User: The target is a putative pterin-4-alpha-carbinolamine dehydratase.

Target sequence: MEKLSVTEIETKLKTLDSWEYIDGAIETSLEFGNFKEAFATMTRIAFECELQGHHPDWSNVYKSLNIRLNTHDAGGVTEKDFKLAKAIENIVFGE

Starting minibinder: GLSEYDYRAMFRKQVFRTRDAATKIPYFDKNSSPAEVLKALKVKRALYRKAFDKFVEENDSPDAIEVARAMLEDKLKALKTLAEEYGVEGYNQ

The predicted pose of the binder on its target:
């Protein structure tokens, strides 16, 4: 899996909501109404991660969730990261 | 104090908080109709504008507001570029 150039990353970010390229990863910050919503959403995301075989570097503090995606084996951000980011957005913002 | 990184995270969280549970952003891709894309882009645009307004109401730091404004302007520009790329009519209305 080949890492994307900075230009390619910035172009792909235009189609996402609230993700930014920071320190070699694409990153977003979410805040739910309560912890139960945060945990339930993380569980839904975790199932998608297993389906795709790709997993985030993420942290949850109470109702806040920070998600960072990159592809360690590629040394940067790849198409896998954007595929997962889109699926996360569908879970969080969409259907 | 807070850094630009912190202010950006705060605005990202504001965008998320500004969505209500019933509001959905329609999915679109290169195969979507112009009408589907237009709807999605307008919903995203309205969300970001509303989030900025709420952020300004809740924050009185000039630095925080300046960062949020730049993020809004960047997002609005990105959405306009997508409308042009997908050949969408009526987005600027």
């Amino acid at each position: 899996m080949e890492k994307l150039s900075v230009t390619e990353i910035e172009t792909k970010l235009k189609t996402l909501d609230s993700w930014e390229y920071i320190d070699g990863a694409i990153e977003t910050s979410l805040e739910f109404g309560n912890f139960k919503e945060a945990f339930a959403t993380m569980t839904r995301i975790a199932f998608e991660c297993e389906l795709q075989g790709h997993h985030p570097d993420w942290s949850n503090v109470y109702k806040s969730l920070n998600i960072r995606l990159n592809t360690h084996d590629a040394g940067g951000v790849t198409e896998k990261d954007f595929k997962l980011a889109k699926a996360i957005e569908n879970i969080v913002f969409g259907e | 104090g807070l850094s630009e990184y912190d202010y950006r995270a705060m605005f990202r969280k504001q965008v998320f908080r500004t969505r209500d549970a019933a509001t959905k952003i329609p999915y679109f891709d290169k195969n979507s109709s112009p009408a589907e894309v237009l709807k999605a882009l307008k919903v995203k645009r309205a969300l970001y504008r509303k989030a900025f307004d709420k952020f300004v109401e809740e924050n009185d730091s000039p630095d925080a507001i300046e960062v949020a404004r730049a993020m809004l302007e960047d997002k609005l520009k990105a959405l306009k570029t997508l409308a042009e790329e997908y050949g969408v009519e009526g987005y600027n209305q």

Model: All structures and binding effects here are computed, not measured.

User: Is binding diminished when the binder carries p.Phe16Tyr and p.Leu82Lys?

Model: Yes, predicted binding is greatly diminished. In the starting binder, Phe16 on helix 1 nestles among target Leu30, Glu31, Phe32, Val92 and Phe93, while Leu82 on helix 3 rests against target Thr15. Added polarity may suit these spots poorly, but the variant has no reliable modelled pose, and neither substitution can be singled out.

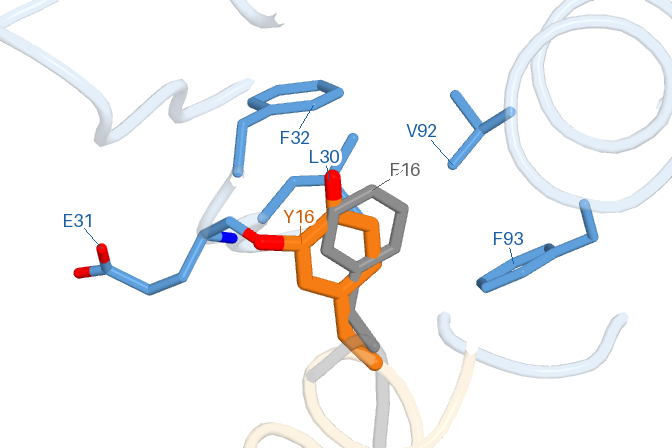
Binder p.Phe16Tyr near target Leu30, Phe32 and Phe93, with the old side chain gray, the new one orange and target residues blue. These views use one predicted model apiece and draw its polar contacts as dashes; some don't hold up in repeat predictions, and the text doesn't count them.

User: How do p.Arg12Ile and p.Leu82Glu affect the thermodynamic favourability of binding?

Model: It is predicted to drop sharply. Binder Arg12, on helix 1, forms salt bridges with target Glu20 and Glu27 and a hydrogen bond to Ser29. Isoleucine's side chain can do neither, though the change at 82 may also contribute.

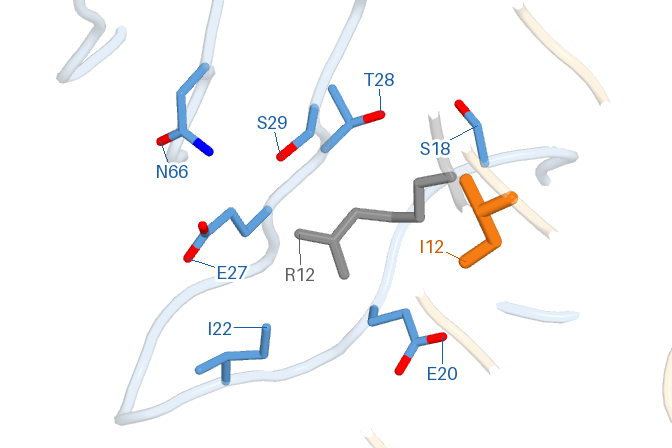
Binder p.Arg12Ile beside target Glu20, Glu27 and Ser29.

User: Does p.Arg12Phe with p.Ile25Thr compromise binding relative to the current lead?

Model: Yes, severely, by prediction. Binder Ile25, in a loop, only grazes target Asp17 and Phe93, so removing arginine's charge beside the target's glutamates seems the likelier cause. The new contacts are uncertain.

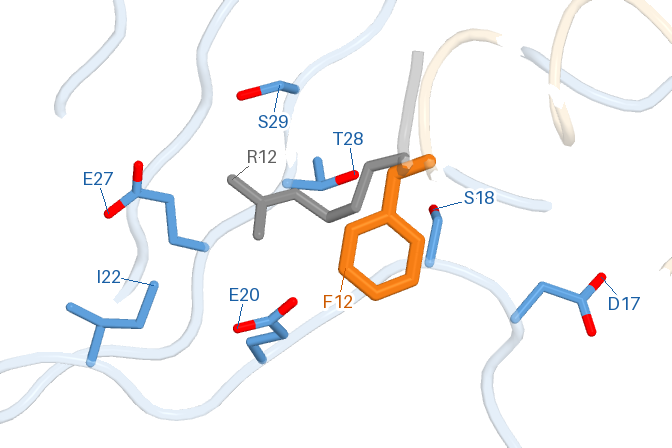
Binder p.Arg12Phe with target Glu20, Glu27 and Ser29.

User: Would you call the p.Lys13Leu variant a stronger or weaker binder?

Model: Much weaker, as modelled. Lys13, on binder helix 1, lies against target Ser29 and Glu31. A branched hydrocarbon plausibly suits this polar, acidic patch less well, although no dependable pose shows how.

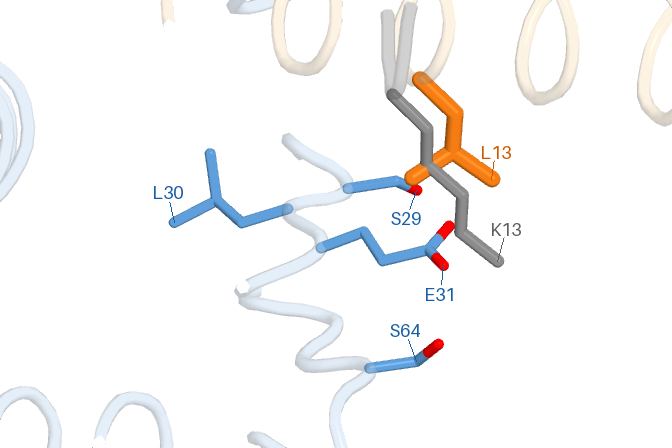
Binder p.Lys13Leu near target Ser29, Glu31 and Ser64.

User: What is your verdict on p.Arg12Lys: a help, a hindrance, or neither?

Model: A major predicted hindrance. Lysine keeps the salt bridge to target Glu20 and still touches Ser18 and Ser29, but loses the Glu27 bridge and the Ser29 hydrogen bond. Charge alone appears insufficient: arginine's broad guanidinium group can engage several partners at once.

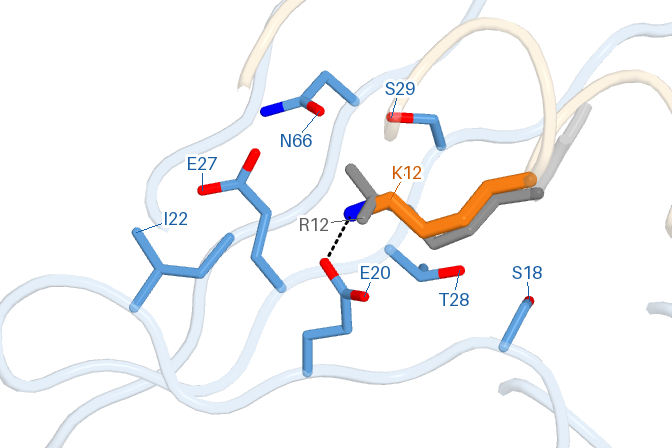
Binder p.Arg12Lys among target Ser18, Glu20, Glu27 and Ser29.

User: Is binding diminished by p.Arg8Glu with p.Leu82Val?

Model: Yes, computed binding falls steeply. Arg8, on binder helix 1, pairs with target Glu20, which would probably repel a glutamate. Valine also offers less reach toward target Thr15. The step yields no trustworthy pose and cannot separate these effects.

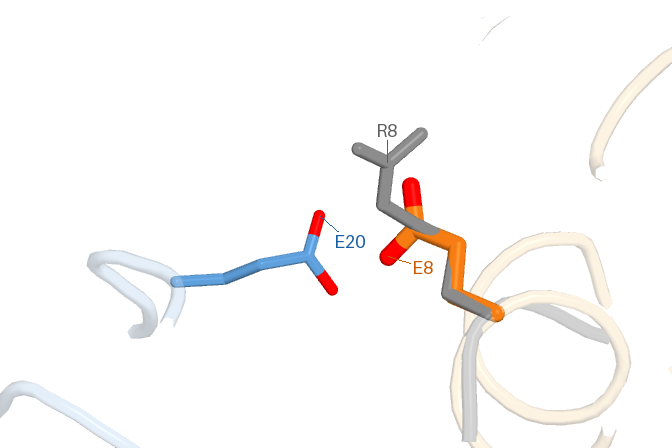
Binder p.Arg8Glu, laid onto the earlier design's pose, beside target Glu20.

User: What happens to the favourability of binding with p.Arg12Leu and p.Phe16Met?

Model: It goes far down in the prediction. Leucine cannot reproduce arginine's salt bridges, and methionine puts a flexible chain in place of the ring on the target's hydrophobic patch. Either could matter, and how the variant sits is unresolved.

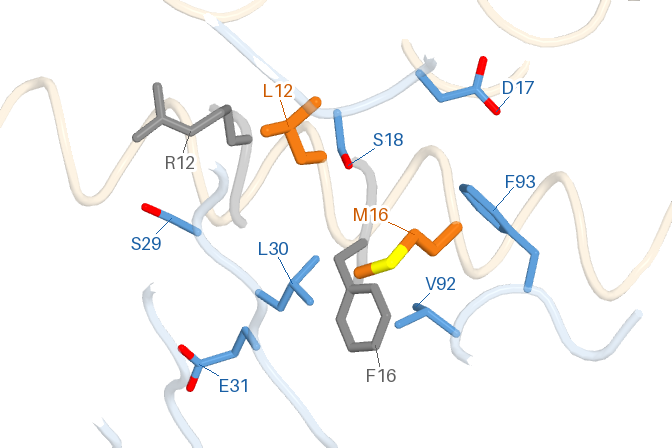
Binder p.Phe16Met and p.Arg12Leu near target Ser18, Ser29, Leu30 and Phe93.

User: Do p.Lys13Ala and p.Arg19Met compromise binding?

Model: Yes, the expected loss is large. Alanine is probably too short for lysine's contacts with target Ser29 and Glu31. Further along helix 1, binder Arg19 touches target Phe93 and donates a hydrogen bond to its backbone, which methionine's side chain cannot do. Without a reliable pose, both explanations remain tentative.

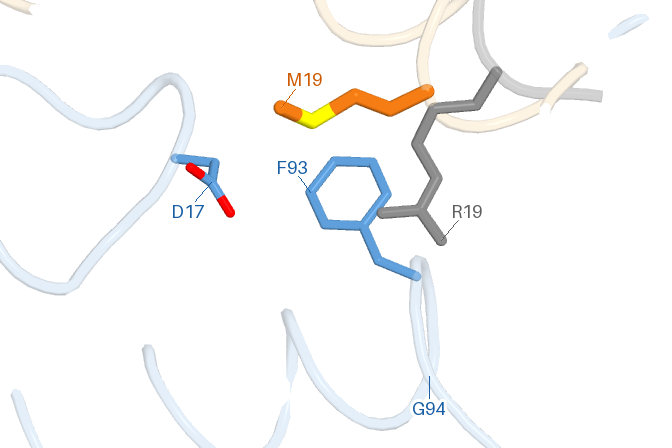
Binder p.Arg19Met with target Asp17, Phe93 and Gly94.

User: Would p.Tyr5Arg plus p.Arg12Leu make a stronger or weaker binder?

Model: A far weaker one, by prediction. Tyr5, early in binder helix 1, leans on target Ile22 and hydrogen-bonds to Glu27. Its replacement may matter, but with the new contacts unclear, the loss of binder Arg12 is again a likely cause.

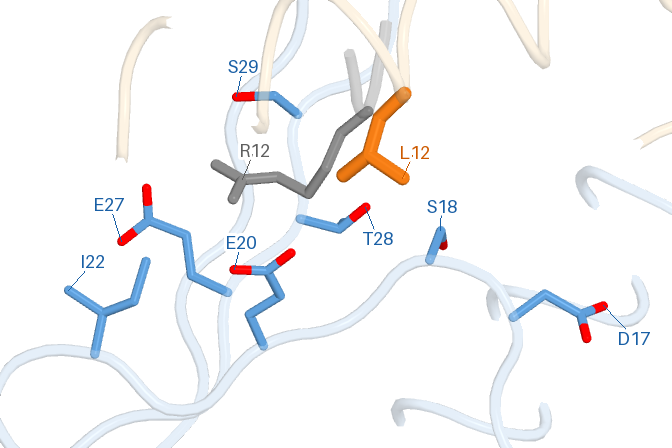
Binder p.Arg12Leu beside target Glu20, Ile22, Glu27 and Ser29.

User: Is p.Phe16Asn a help, a hindrance, or neither?

Model: Neither, really; predicted binding is about the same. Asparagine still touches target Leu30 and Phe93, gives up Glu31, Phe32 and Val92, and hydrogen-bonds to Ser18 and the Ser29 backbone. Polar bonds seem to offset lost packing. The starting design remains the current lead.

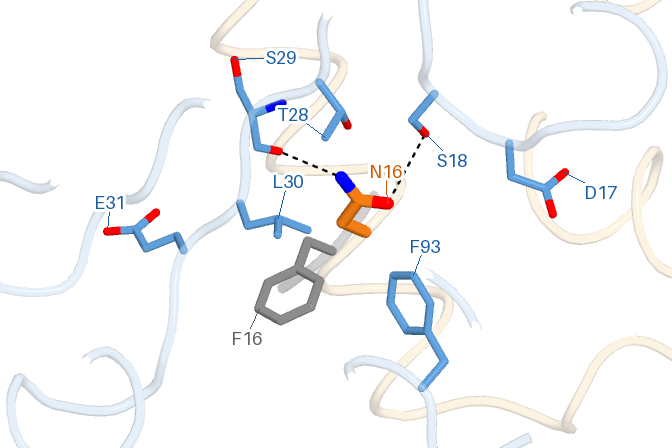
Binder p.Phe16Asn among target Ser18, Ser29, Leu30 and Phe93.

User: Is binding diminished in the variant with p.Val15Met and p.Thr81Asp?

Model: No, it is predicted to be greatly enhanced. Both original residues hardly reach the target. Now Met15 on binder helix 1 presses against target Ser18, and Asp81 on helix 3 forms a salt bridge with target Lys14. Binder Arg19 also trades its hydrogen bond to target Phe93 for bridges to Asp17 and Glu95. Longer reach and complementary charge may both contribute, and this variant becomes the current lead.

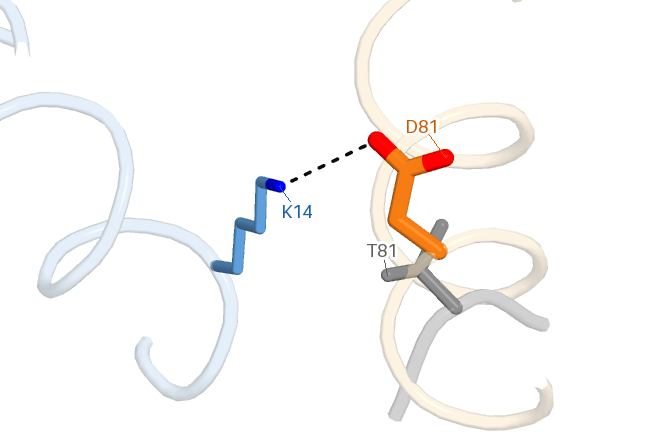
Binder p.Thr81Asp beside target Lys14.

User: How is the favourability of binding affected by adding p.Tyr5Arg and p.Phe16Asn?

Model: It goes down, as computed, so neither is kept. Binder Arg5 bridges to target Asp23 and Glu27, but loses tyrosine's packing on Ile22 and approaches the target's like-charged Arg68. Binder Asn16 again exchanges packing for hydrogen bonds. Its earlier neutrality points toward position 5, though that result comes from a different background.

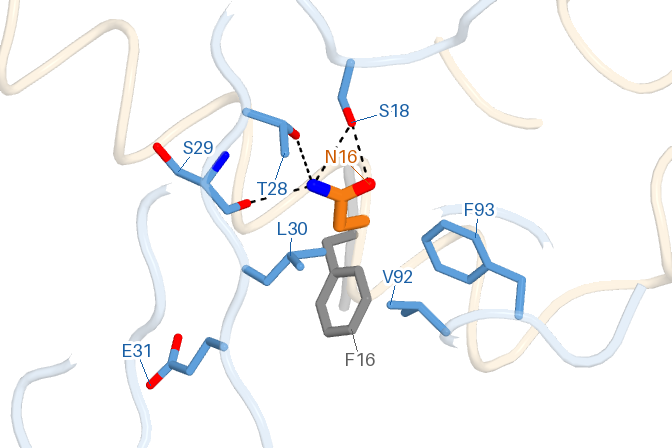
Binder p.Phe16Asn with target Ser18, Thr28, Ser29 and Phe93.

User: Does p.Arg8Tyr compromise binding relative to the current lead?

Model: Yes, heavily, in the prediction. A neutral ring cannot keep the salt bridge to target Glu20, and no convincing pose emerges. This suggests that binder position 8 needs its positive charge.

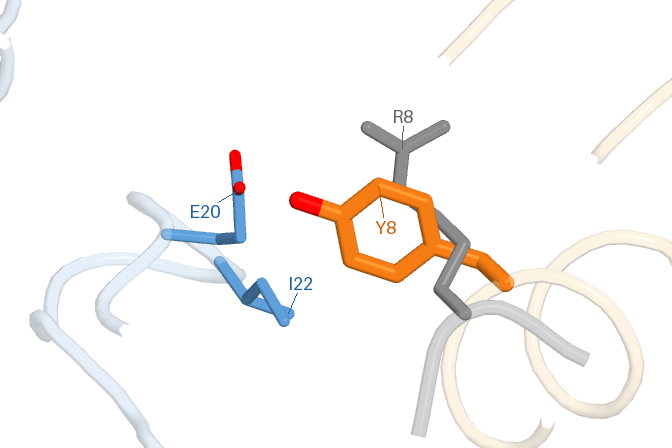
Binder p.Arg8Tyr near target Glu20 and Ile22.

User: With p.Asp20Arg and p.Asp74Lys, would you call the binder stronger or weaker?

Model: Stronger, as modelled. Binder Asp20 on helix 1 only brushes target Val92 and Phe93, whereas arginine lies against Phe32 and Phe93, bridges to Glu37 and hydrogen-bonds to the Val92 backbone. On binder helix 3, position 74 goes from no lasting contact to a salt bridge with target Glu10. Both charge reversals plausibly suit this acidic surface, and they join the current lead together.

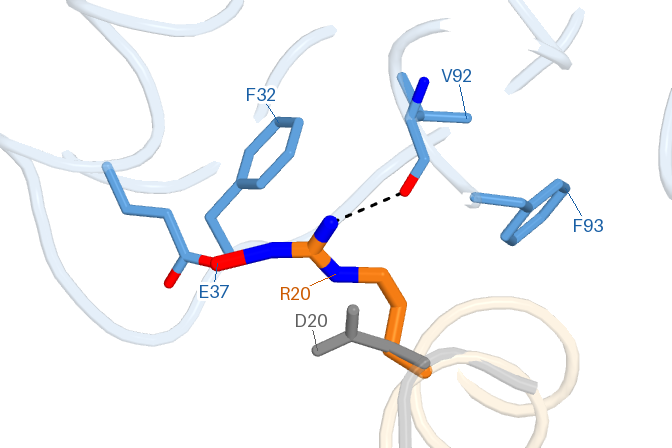
Binder p.Asp20Arg among target Phe32, Glu37, Val92 and Phe93.

User: Could you give me your verdict on p.Thr23Gly?

Model: A predicted help, and it is carried forward. Neither residue at this binder loop position keeps in touch with the target, and the small shifts elsewhere do not explain the gain. Glycine may let the loop adopt a more comfortable backbone shape.

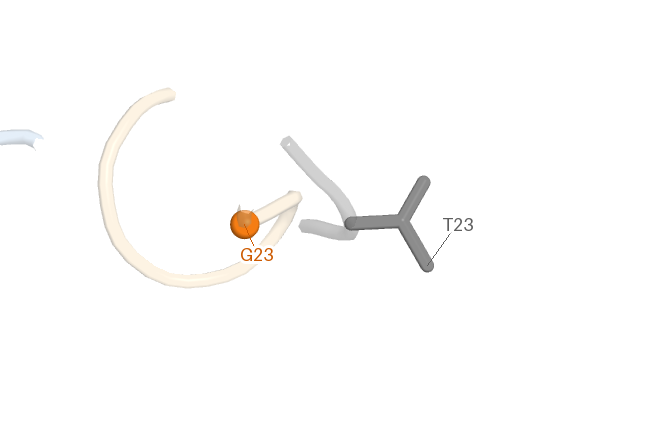
Binder p.Thr23Gly, with no target residue close enough to draw.

User: Is binding diminished by p.Arg12His with p.Arg19Glu?

Model: Yes, predicted binding is far poorer, so both are dropped. Histidine, shorter and mostly neutral, is unlikely to bridge target Glu20 and Glu27. Glutamate at binder position 19 could repel target Asp17, which pairs with arginine in the current lead. No reliable pose confirms either idea.

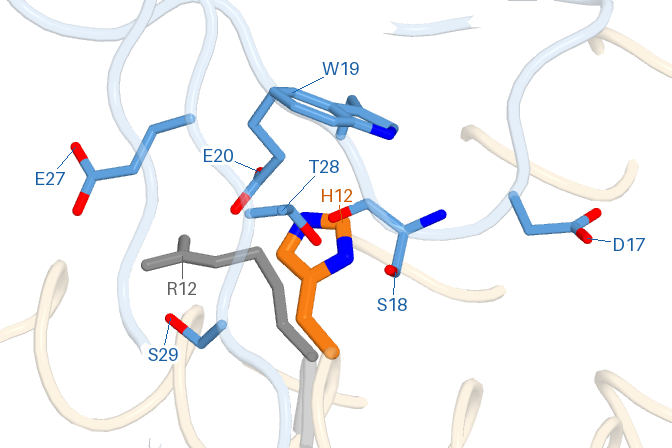
Binder p.Arg12His, laid onto the earlier design's pose, near target Glu20, Glu27 and Ser29.

User: Which design ranks best overall, and what does this target want?

Model: The best carries p.Val15Met, p.Asp20Arg, p.Thr23Gly, p.Asp74Lys and p.Thr81Asp, and is predicted to bind far better than the start.

Final sequence: GLSEYDYRAMFRKQMFRTRRAAGKIPYFDKNSSPAEVLKALKVKRALYRKAFDKFVEENDSPDAIEVARAMLEKKLKALKDLAEEYGVEGYNQ

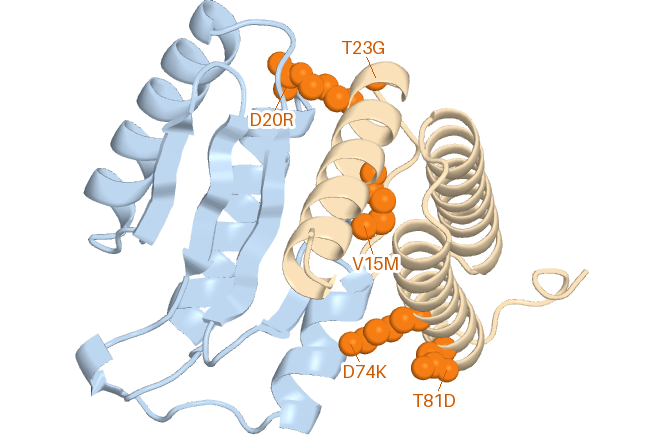
The final complex, with the target pale blue, the binder pale orange and side chains that differ from the start as orange spheres.

The predictions favor a positively charged face on binder helix 1: Arg8 and Arg12 for target Glu20 and Glu27, Lys13 and Arg17 near target Glu31, Arg19 for target Asp17, and Arg20 for target Glu37. Packing comes from binder Tyr5, Met15 and Phe16, although asparagine at 16 is comparable in the starting design. On helix 3, they favor Lys74 opposite target Glu10 and Asp81 opposite target Lys14, each assessed only alongside another substitution. Glycine is preferred at binder loop position 23.

They argue against replacing binder Arg12, even with lysine, and against removing the positive side chains at 8 and 13. Binder positions 19 and 82 change only in pairs with others, so their individual tolerance remains unknown.